Mutating a minibinder against a CinA C-terminal domain-containing protein

The target is a CinA C-terminal domain-containing protein from Anaerolinea.

Target sequence: MTKENEEILSLSREVGDLLRQHGWYLVTAESCTGGLVGNWITDIPGSSDYYLGGVIAYANEVKQALLGVSASSLAQFGAVSPEVAREMASGIRHLFSQKFPIEKLVGIGVTGVAGPGGGTPQKPVGLVWIAVEAPQVQRVERFLWQGDRRQNKAFSAYRALSLLKEELLAWEESTHGKR

Starting binder: MLSASEVDALSEDEQVQAVLDYMRENGLDLPEAEEFVRDNLDFLIMLMYFGSPSQVRKAYRKWRRARQ

The predicted pose of the binder on its target:
């Protein structure tokens, strides 16, 4: 295992520790990352305490059928858009809310163009939108990677986890009052 | 050197400095380096931990050409 794997494991462990501290569950909606976010989370022993699962919504029909991504958003903005990333994160939370309190669910949505093909001038290869949704917070971020296909997938999965960590830390400060 | 997650938690200015330090340590004393780093911050942080100095130089050349 490389130094890169140590960084990924360290971040994944930190995310897990924060999820336990808040009593929250993580659910993931992935497209271009192909399951890497879930894979890295589940590399941590005991991650079933806080990771419930996810959907790899690689086709638009899966985004619609399983995550409730609207047909109008897909038609108007395309799959690689802040709107669809938001809907994916919200959709995965609602999917699991049938069994778990939604106020304890944190969702990640990732959609993008990993390459080498599939880009356009408006949506170039390496464009990725990542959404993190918690009970009172939604954050959507745009990234433009210039790596190869495997790097773009990995950078996206890493940043999804690091954005989640940032939001978990910010939530901790808010819930502990005026600190 | 800080871990990737520690760099992610820094302010933007501190992140820019971390990338500039990385570039100097790797022989990448390039004209307009601070502007290049600010324009490409997220990608360069990923290259710092998961890429190579040659990829940074390649990104710089592409950035420089786009500005001419």
């Amino acid at each position: 295992m490389t130094k890169e794997n140590e960084e990924i494991l360290s971040l994944s462990r930190e995310v897990g520790d924060l999820l336990r501290q808040h009593g929250w569950y993580l659910v993931t909606a992935e497209s271009c990352t192909g399951g890497l976010v879930g894979n890295w989370i589940t590399d941590i022993p005991g991650s079933s305490d806080y990771y419930l699962g996810g959907v790899i919504a690689y086709a638009n029909e899966v985004k619609q059928a399983l995550l409730g991504v609207s047909a109008s958003s897909l038609a108007q903005f395309g799959a690689v858009s802040p709107e669809v990333a938001r809907e994916m994160a919200s959709g995965i939370r609602h999917l699991f809310s049938q069994k778990f309190p939604i106020e304890k669910l944190v969702g990640i949505g990732v959609t993008g163009v990993a390459g080498p093909g599939g880009g356009t001038p408006q949506k170039p290869v390496g464009l990725v939108w990542i959404a993190v949704e918690a009970p009172q917070v939604q954050r959507v971020e745009r990234f433009l990677w210039q790596g190869d296909r495997r790097q773009n997938k990995a950078f996206s999965a890493y940043r999804a986890l690091s954005l989640l960590k940032e939001e978990l830390l910010a939530w901790e400060e808010s819930t502990h009052g005026k600190r | 050197m800080l871990s990737a997650s520690e760099v992610d938690a820094l302010s933007e200015d501190e992140q820019v400095q971390a990338v500039l330090d990385y570039m100097r340590e790797n022989g990448l004393d390039l004209p307009e380096a601070e502007e290049f780093v600010r324009d490409n911050l997220d990608f360069l942080i990923m290259l710092m931990y998961f890429g190579s100095p040659s990829q940074v130089r390649k990104a710089y050349r592409k950035w420089r050409r786009a500005r001419q």

Every structure and outcome described here comes from computation, and no affinity has been measured.

The first mutant carries A4L, in the binder's first helix. In silico, its affinity improves over the starting design. Ala4 makes a backbone hydrogen bond to the target's Glu7 and rests against Tyr158. Leu4 keeps both contacts and also packs against Glu7, so the larger nonpolar side chain probably covers this surface more fully. Elsewhere, the binder's Phe50 gains a backbone hydrogen bond to Gln151 but leaves Glu7, and its Met46 leaves Arg159. This mutant becomes the working design.

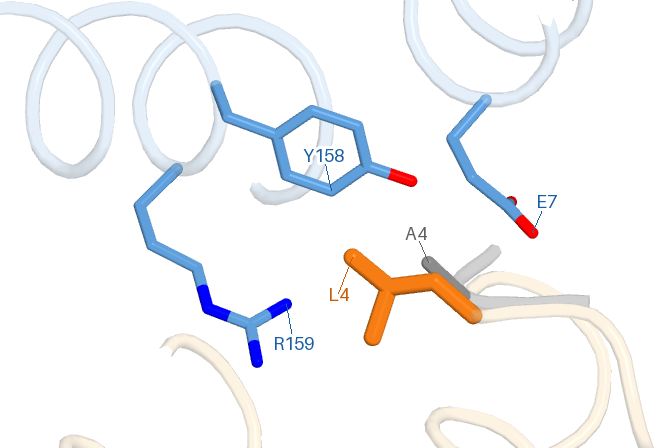
A4L beside the target's Glu7, Tyr158 and Arg159, with the old side chain in gray, the new one in orange and target residues in blue. Here and below, any dashes link polar atoms that lie close in one sampled model; the text follows the consensus of the predictions, so the two can differ.

The predicted effect of M1L+Y49P is that binding gets neither stronger nor weaker. At the binder's N-terminus, Leu1 only grazes the target's Lys3, which Met1 packs against. In the third helix, Pro49 retains the contact of Tyr49 with Lys3 but gives up Glu7. These contacts may matter little, although the binder's Met46 also regains Arg159, which could mask a cost. Neither mutation is kept.

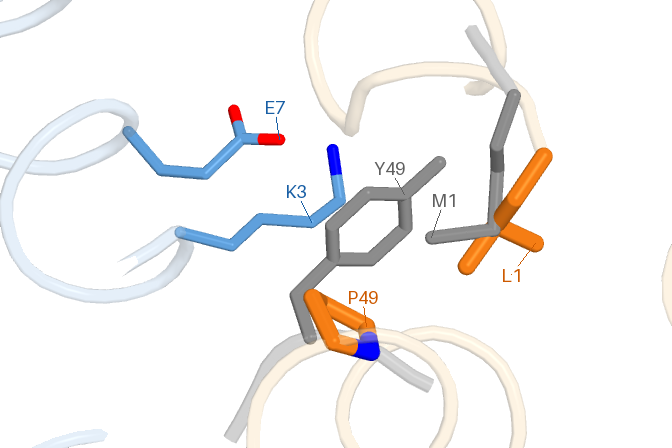
M1L+Y49P near the target's Lys3 and Glu7.

In this model, D42T, in the third helix, appears to leave the binder no better or worse at binding. Asp42 lies against the target's Trp145, and threonine, with its methyl group, touches Phe143 as well. The binder's Met46 regains Arg159, but its Asn40 loses a hydrogen bond to Gln146 and its Phe43 leaves Gly147. The gains and losses may cancel, and Asp42 stays.

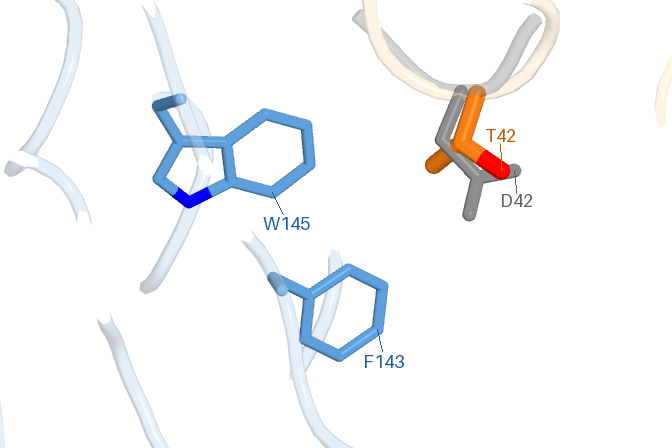
D42T beside the target's Phe143 and Trp145.

Bearing M46N+L47D, the binder is predicted to bind far less strongly. In the working design, Met46 of the third helix packs against the target's Trp145, Phe155 and Tyr158, while Leu47 brushes Gln151 and Phe155. The mutant cannot be placed reliably on the target, so its contacts are unknown. Polar and charged groups plausibly pay heavily for shedding water against this aromatic patch, but the cost cannot be divided between the two mutations. Both are discarded.

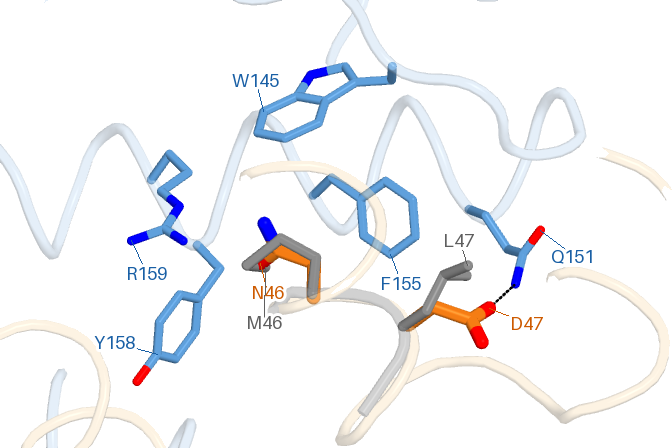
M46N+L47D with the target's Trp145, Gln151, Phe155, Tyr158 and Arg159.

Next, F43Y alters the third helix, and the binder's modelled grip tightens. Phe43 packs against the target's Trp145, Gln146, Gly147 and Phe155. Tyr43 preserves this packing, apart from Gly147, and forms a hydrogen bond to the backbone of Gln146. The binder's Met46 also reaches Arg159 again. Tyrosine seems to suit a spot where aromatic side chains border a loop, since it offers a ring to the former and a hydroxyl to the latter. F43Y joins A4L in the working design.

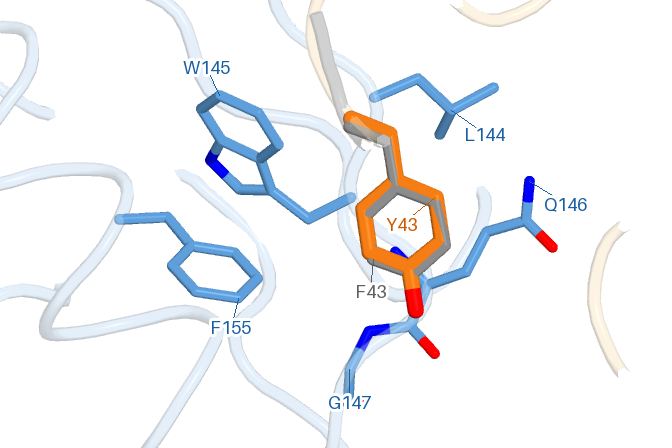
F43Y among the target's Leu144, Trp145, Gln146, Gly147 and Phe155.

With Y43F+M46Q, binding is expected to decrease sharply relative to the working design. Restoring Phe43 removes the hydrogen bond to the target's Gln146 backbone. Gln46 still touches Trp145 and Phe155 but lacks methionine's contacts with Tyr158 and Arg159. The binder's Asp8 also loses its salt bridge to Arg159, while its Asp42 picks up Trp145. The reversion undoes an earlier gain, but this pair alone cannot show how much each mutation costs. It is set aside.

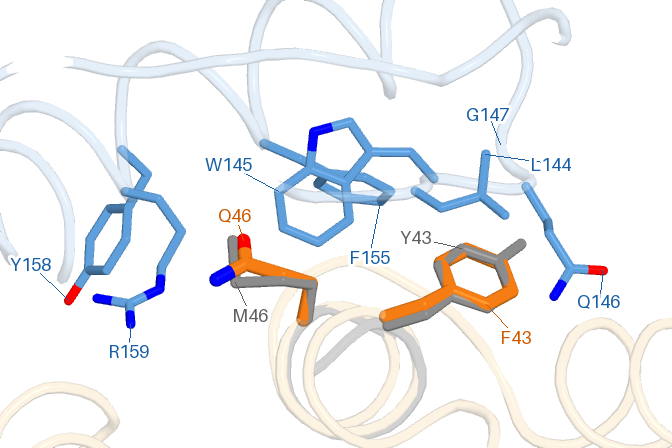
Y43F+M46Q with the target's Leu144 through Gly147, Phe155, Tyr158 and Arg159.

The computed affinity of the R64K mutant is on par with the working design. Position 64 lies in the binder's fourth helix, and neither arginine nor lysine makes a lasting contact with the target. Exchanging one positive side chain for another away from the interface would be expected to do little. The mutation is not adopted here.

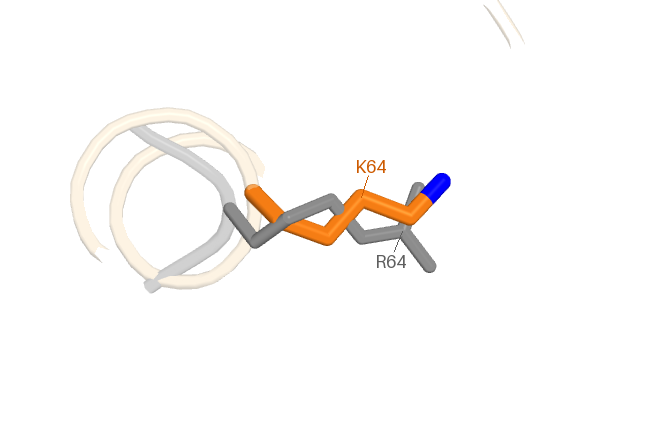
R64K, with no target residue close enough to be drawn.

The expected effect of M46Q alone is that binding gets much weaker. Gln46 again keeps the target's Trp145 and Phe155 and loses Tyr158 and Arg159, while the binder's Asp42 gains Trp145. Because Tyr43 is intact, this mutant shows that M46Q is sufficient for a large predicted loss. Glutamine is close to methionine in size, which suggests that its polar amide is a poor substitute for the nonpolar thioether among these rings. Met46 stays.

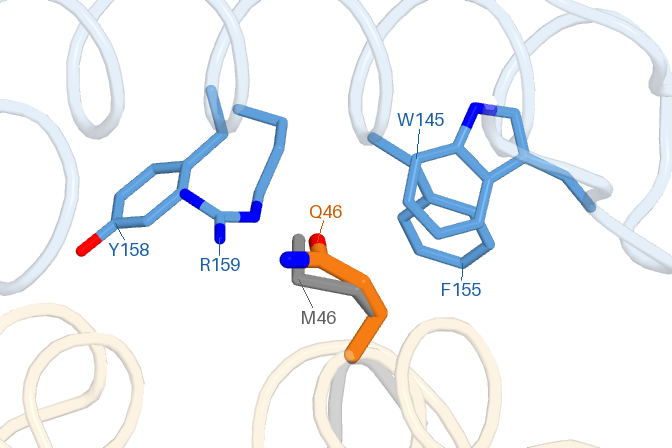
M46Q against the target's Trp145, Phe155, Tyr158 and Arg159.

In this model, L4M appears to leave the binder worse at binding the target. Like leucine, Met4 packs against the target's Glu7 and Tyr158 and makes the backbone hydrogen bond to Glu7, so the contacts do not explain the decline. Branched leucine may fit more snugly, or lose less freedom on binding than flexible methionine. Leu4 is retained.

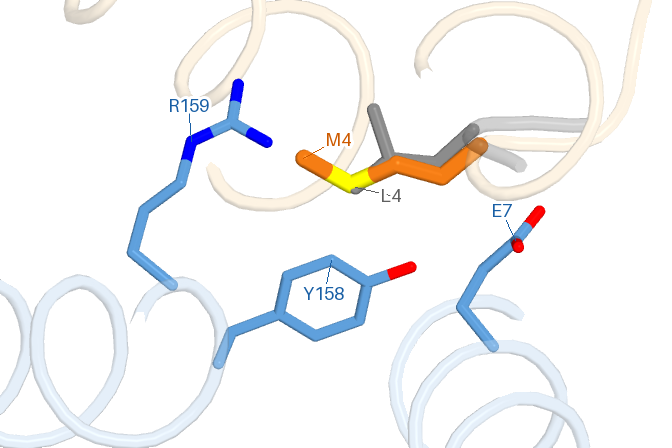
L4M beside the target's Glu7, Tyr158 and Arg159.

Bearing D8L+R64K, the binder is predicted to bind more strongly. In the first helix, Asp8 forms a salt bridge with the target's Arg159, whereas Leu8 packs against both Arg159 and Tyr158. The binder's Asp42 now supplies a salt bridge to Arg159. Lys64 remains off the interface, and since R64K alone made no apparent difference, D8L is the probable source of the gain. Arginine has a hydrocarbon stem as well as a charged tip, so it can accept a nonpolar neighbor and an acidic partner together. Both mutations enter the working design.

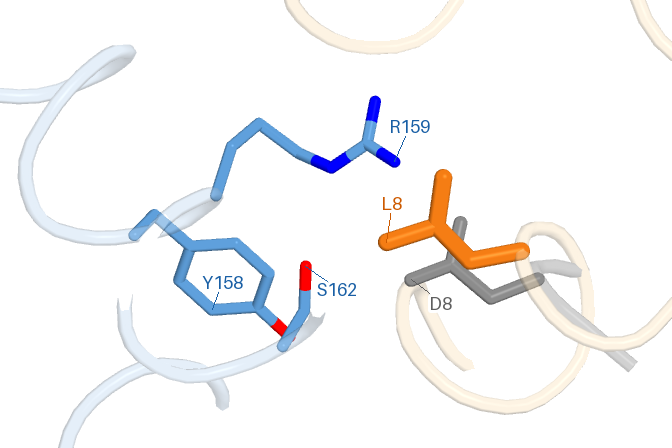
D8L beside the target's Tyr158, Arg159 and Ser162.

The binder is then altered by Y43E, and its predicted grip loosens greatly. Glu43 touches the target's Leu144, Trp145 and Gln146, but loses Gly147, Phe155 and the hydrogen bond to the Gln146 backbone. The binder's Leu47 gains Phe155, while its Tyr49 leaves Glu7 and its Phe50 leaves Ile8. A carboxylate apparently cannot replace a ring on this aromatic surface, and being polar does not guarantee tyrosine's hydrogen bond. Tyr43 stays.

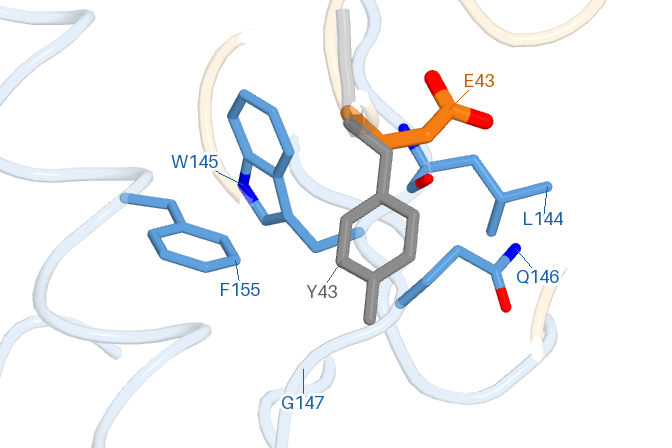
Y43E among the target's Leu144, Trp145, Gln146, Gly147 and Phe155.

Once M46V is introduced, binding is expected to fall far below that of the working design. Valine keeps the target's Trp145 and Phe155 but, like glutamine, misses Tyr158 and Arg159. Nonpolar character is therefore not enough: the position seems to need methionine's reach as well. Valine's branching near the backbone is also less favorable in a helix. The mutation is dropped.

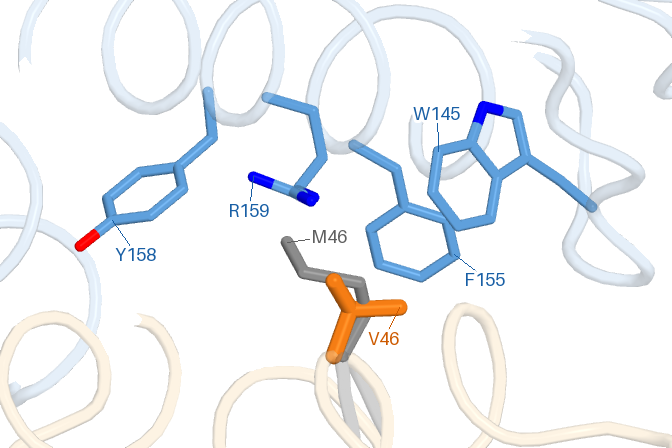
M46V against the target's Trp145, Phe155, Tyr158 and Arg159.

In silico, the affinity of K62N, a mutant in the fourth helix, is level with the working design. Lys62 only skims the target's Gln146, whereas Asn62 forms a hydrogen bond with it. The binder's Tyr43 adds another to the backbone of Gly147. Such bonds may do little more than replace bonds to water, which would explain the lack of benefit. Lys62 remains.

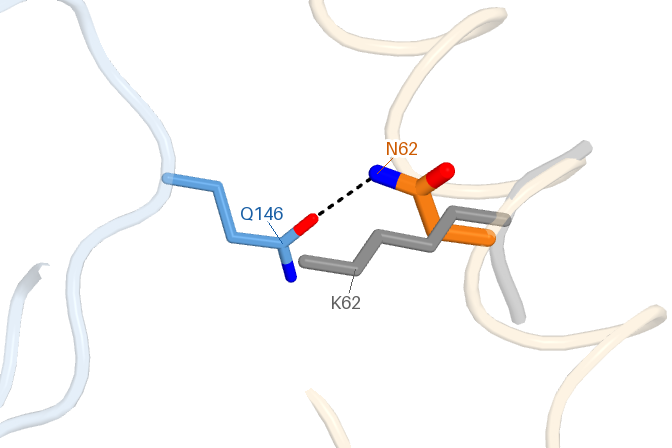
K62N near the target's Gln146.

The predicted effect of L8Q is that binding gets weaker. Gln8 packs against the target's Arg159 and forms a hydrogen bond with it, but loses Tyr158, and the binder's Asp42 loses its salt bridge to Arg159. Both aspartate and glutamine thus fare worse than leucine here. This suggests that covering Tyr158, while leaving Arg159 available to Asp42, is worth more than a direct polar bond. Leu8 is retained.

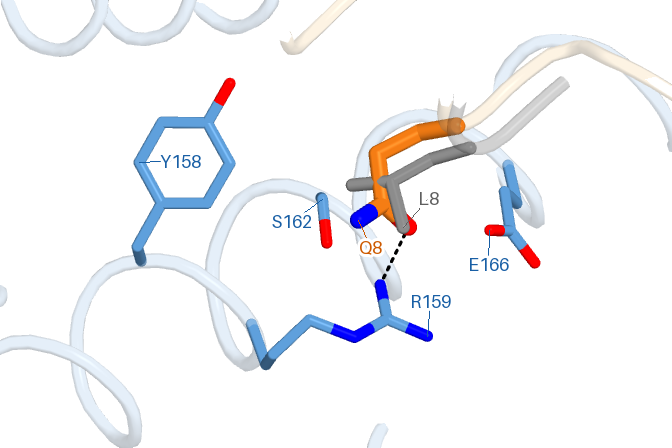
L8Q with the target's Tyr158, Arg159, Ser162 and Glu166.

L4M, now tried with Leu8 and Lys64 in place, again appears to leave the modelled binder worse at binding. Met4 reproduces leucine's contacts with the target's Glu7 and Tyr158, and the only loss is between the binder's Tyr43 and Gly147. The contacts explain little, but the same result in both backgrounds supports a preference for leucine, which stays.

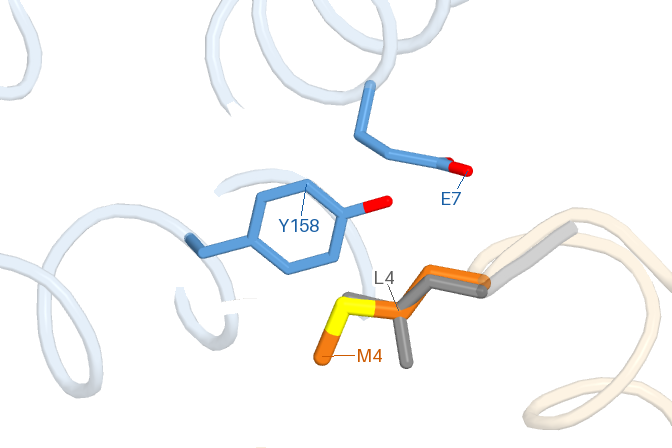
L4M beside the target's Glu7 and Tyr158.

Bearing A59M in its fourth helix, the binder is predicted to bind less strongly. Ala59 makes only glancing contact with the target's Gln146. Met59 packs against it, but the binder's Asn40 loses its hydrogen bond to that same glutamine. The added bulk may displace a useful polar interaction, so Ala59 is kept.

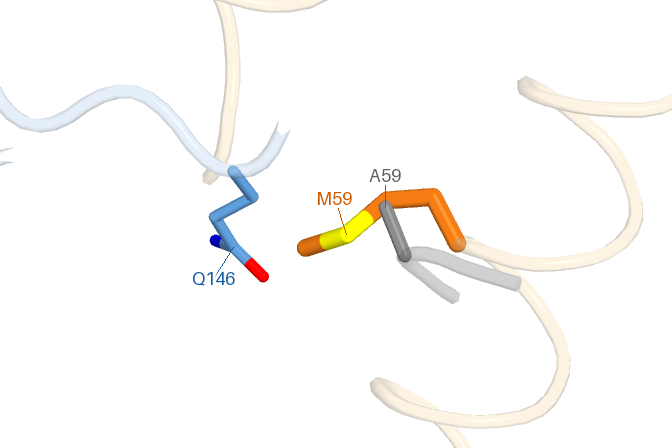
A59M beside the target's Gln146.

Q55W also alters the fourth helix, and the computed grip stays about as it was. Gln55 forms a hydrogen bond with the target's Gln151, whereas Trp55 packs against Gln151 and Gly147. The backbone hydrogen bond from the binder's Phe50 to Gln151 disappears too. The new packing seems only to offset the lost polar contacts, and Gln55 remains.

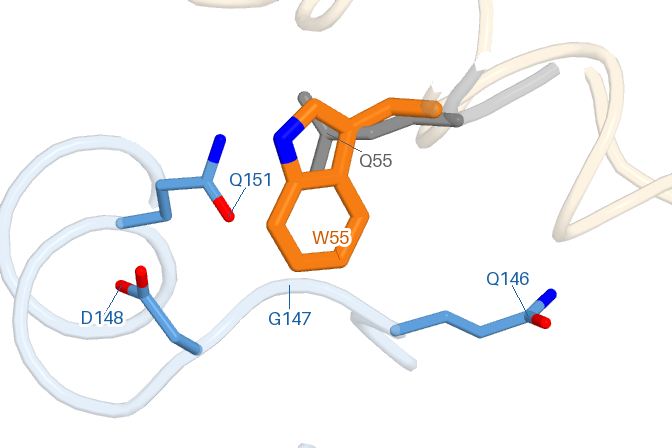
Q55W with the target's Gln146, Gly147, Asp148 and Gln151.

With L4G+F50S, binding is expected to decrease relative to the working design. Gly4 keeps the backbone hydrogen bond to the target's Glu7 but no longer packs against Glu7 or Tyr158. In the third helix, Phe50 spans the target's Glu4, Ile8, Phe155 and Tyr158 and bonds through its backbone to Gln151, while Ser50 touches only Glu4. The binder's Ser5 gains a backbone hydrogen bond to Tyr158, and its Tyr43 leaves Gly147. Lost nonpolar packing is the probable cause, though neither mutation is tested alone. Both are discarded.

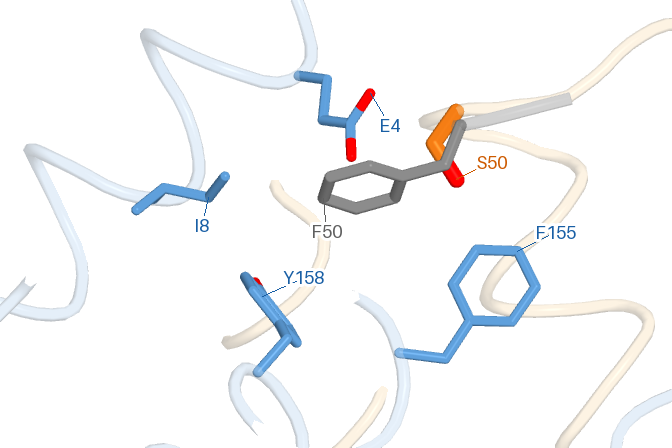
F50S with the target's Glu4, Ile8, Phe155 and Tyr158.

The best design overall carries A4L+D8L+F43Y+R64K. It is predicted to bind far more strongly than the starting design, with a confidently modelled interface.

Final binder: MLSLSEVLALSEDEQVQAVLDYMRENGLDLPEAEEFVRDNLDYLIMLMYFGSPSQVRKAYRKWKRARQ

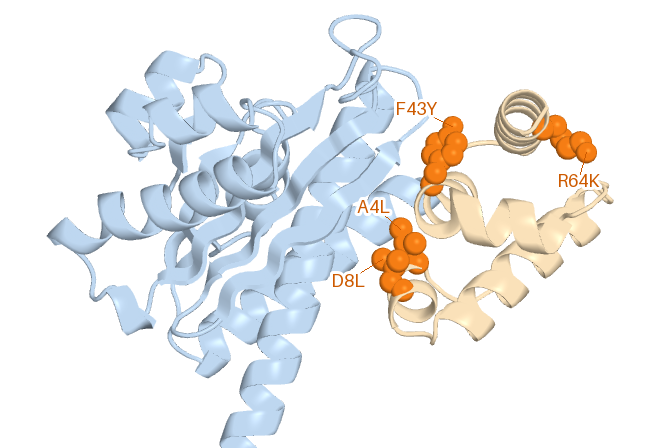
The final complex, with the target in pale blue, the binder in pale orange and the side chains that differ from the start as orange spheres.

The predictions favor a binder that covers the target's Trp145, Phe155 and Tyr158 with well-fitted nonpolar side chains. Binder position 46 needs length and nonpolar character, both supplied by methionine. Position 43 does best with tyrosine, which combines ring packing with a hydrogen bond to the target's Gln146 backbone. Leucine is preferred at positions 4 and 8, both of which pack against the target's Tyr158, and Phe50 probably helps by reaching from the aromatic patch to Ile8. Around this core, the binder's Asp42, Asn40 and Gln55 provide polar partners for the target's Arg159, Gln146 and Gln151, respectively.

The predictions argue against short or polar side chains at binder position 46, glutamate at 43, polar residues at 8, methionine at 4 or 59, and shrinking 4 and 50 together. The mutations tried at 1, 49, 55, 62 and 64 bring no evident benefit, so an extra hydrogen bond or a bigger side chain outside the core should not be assumed to help.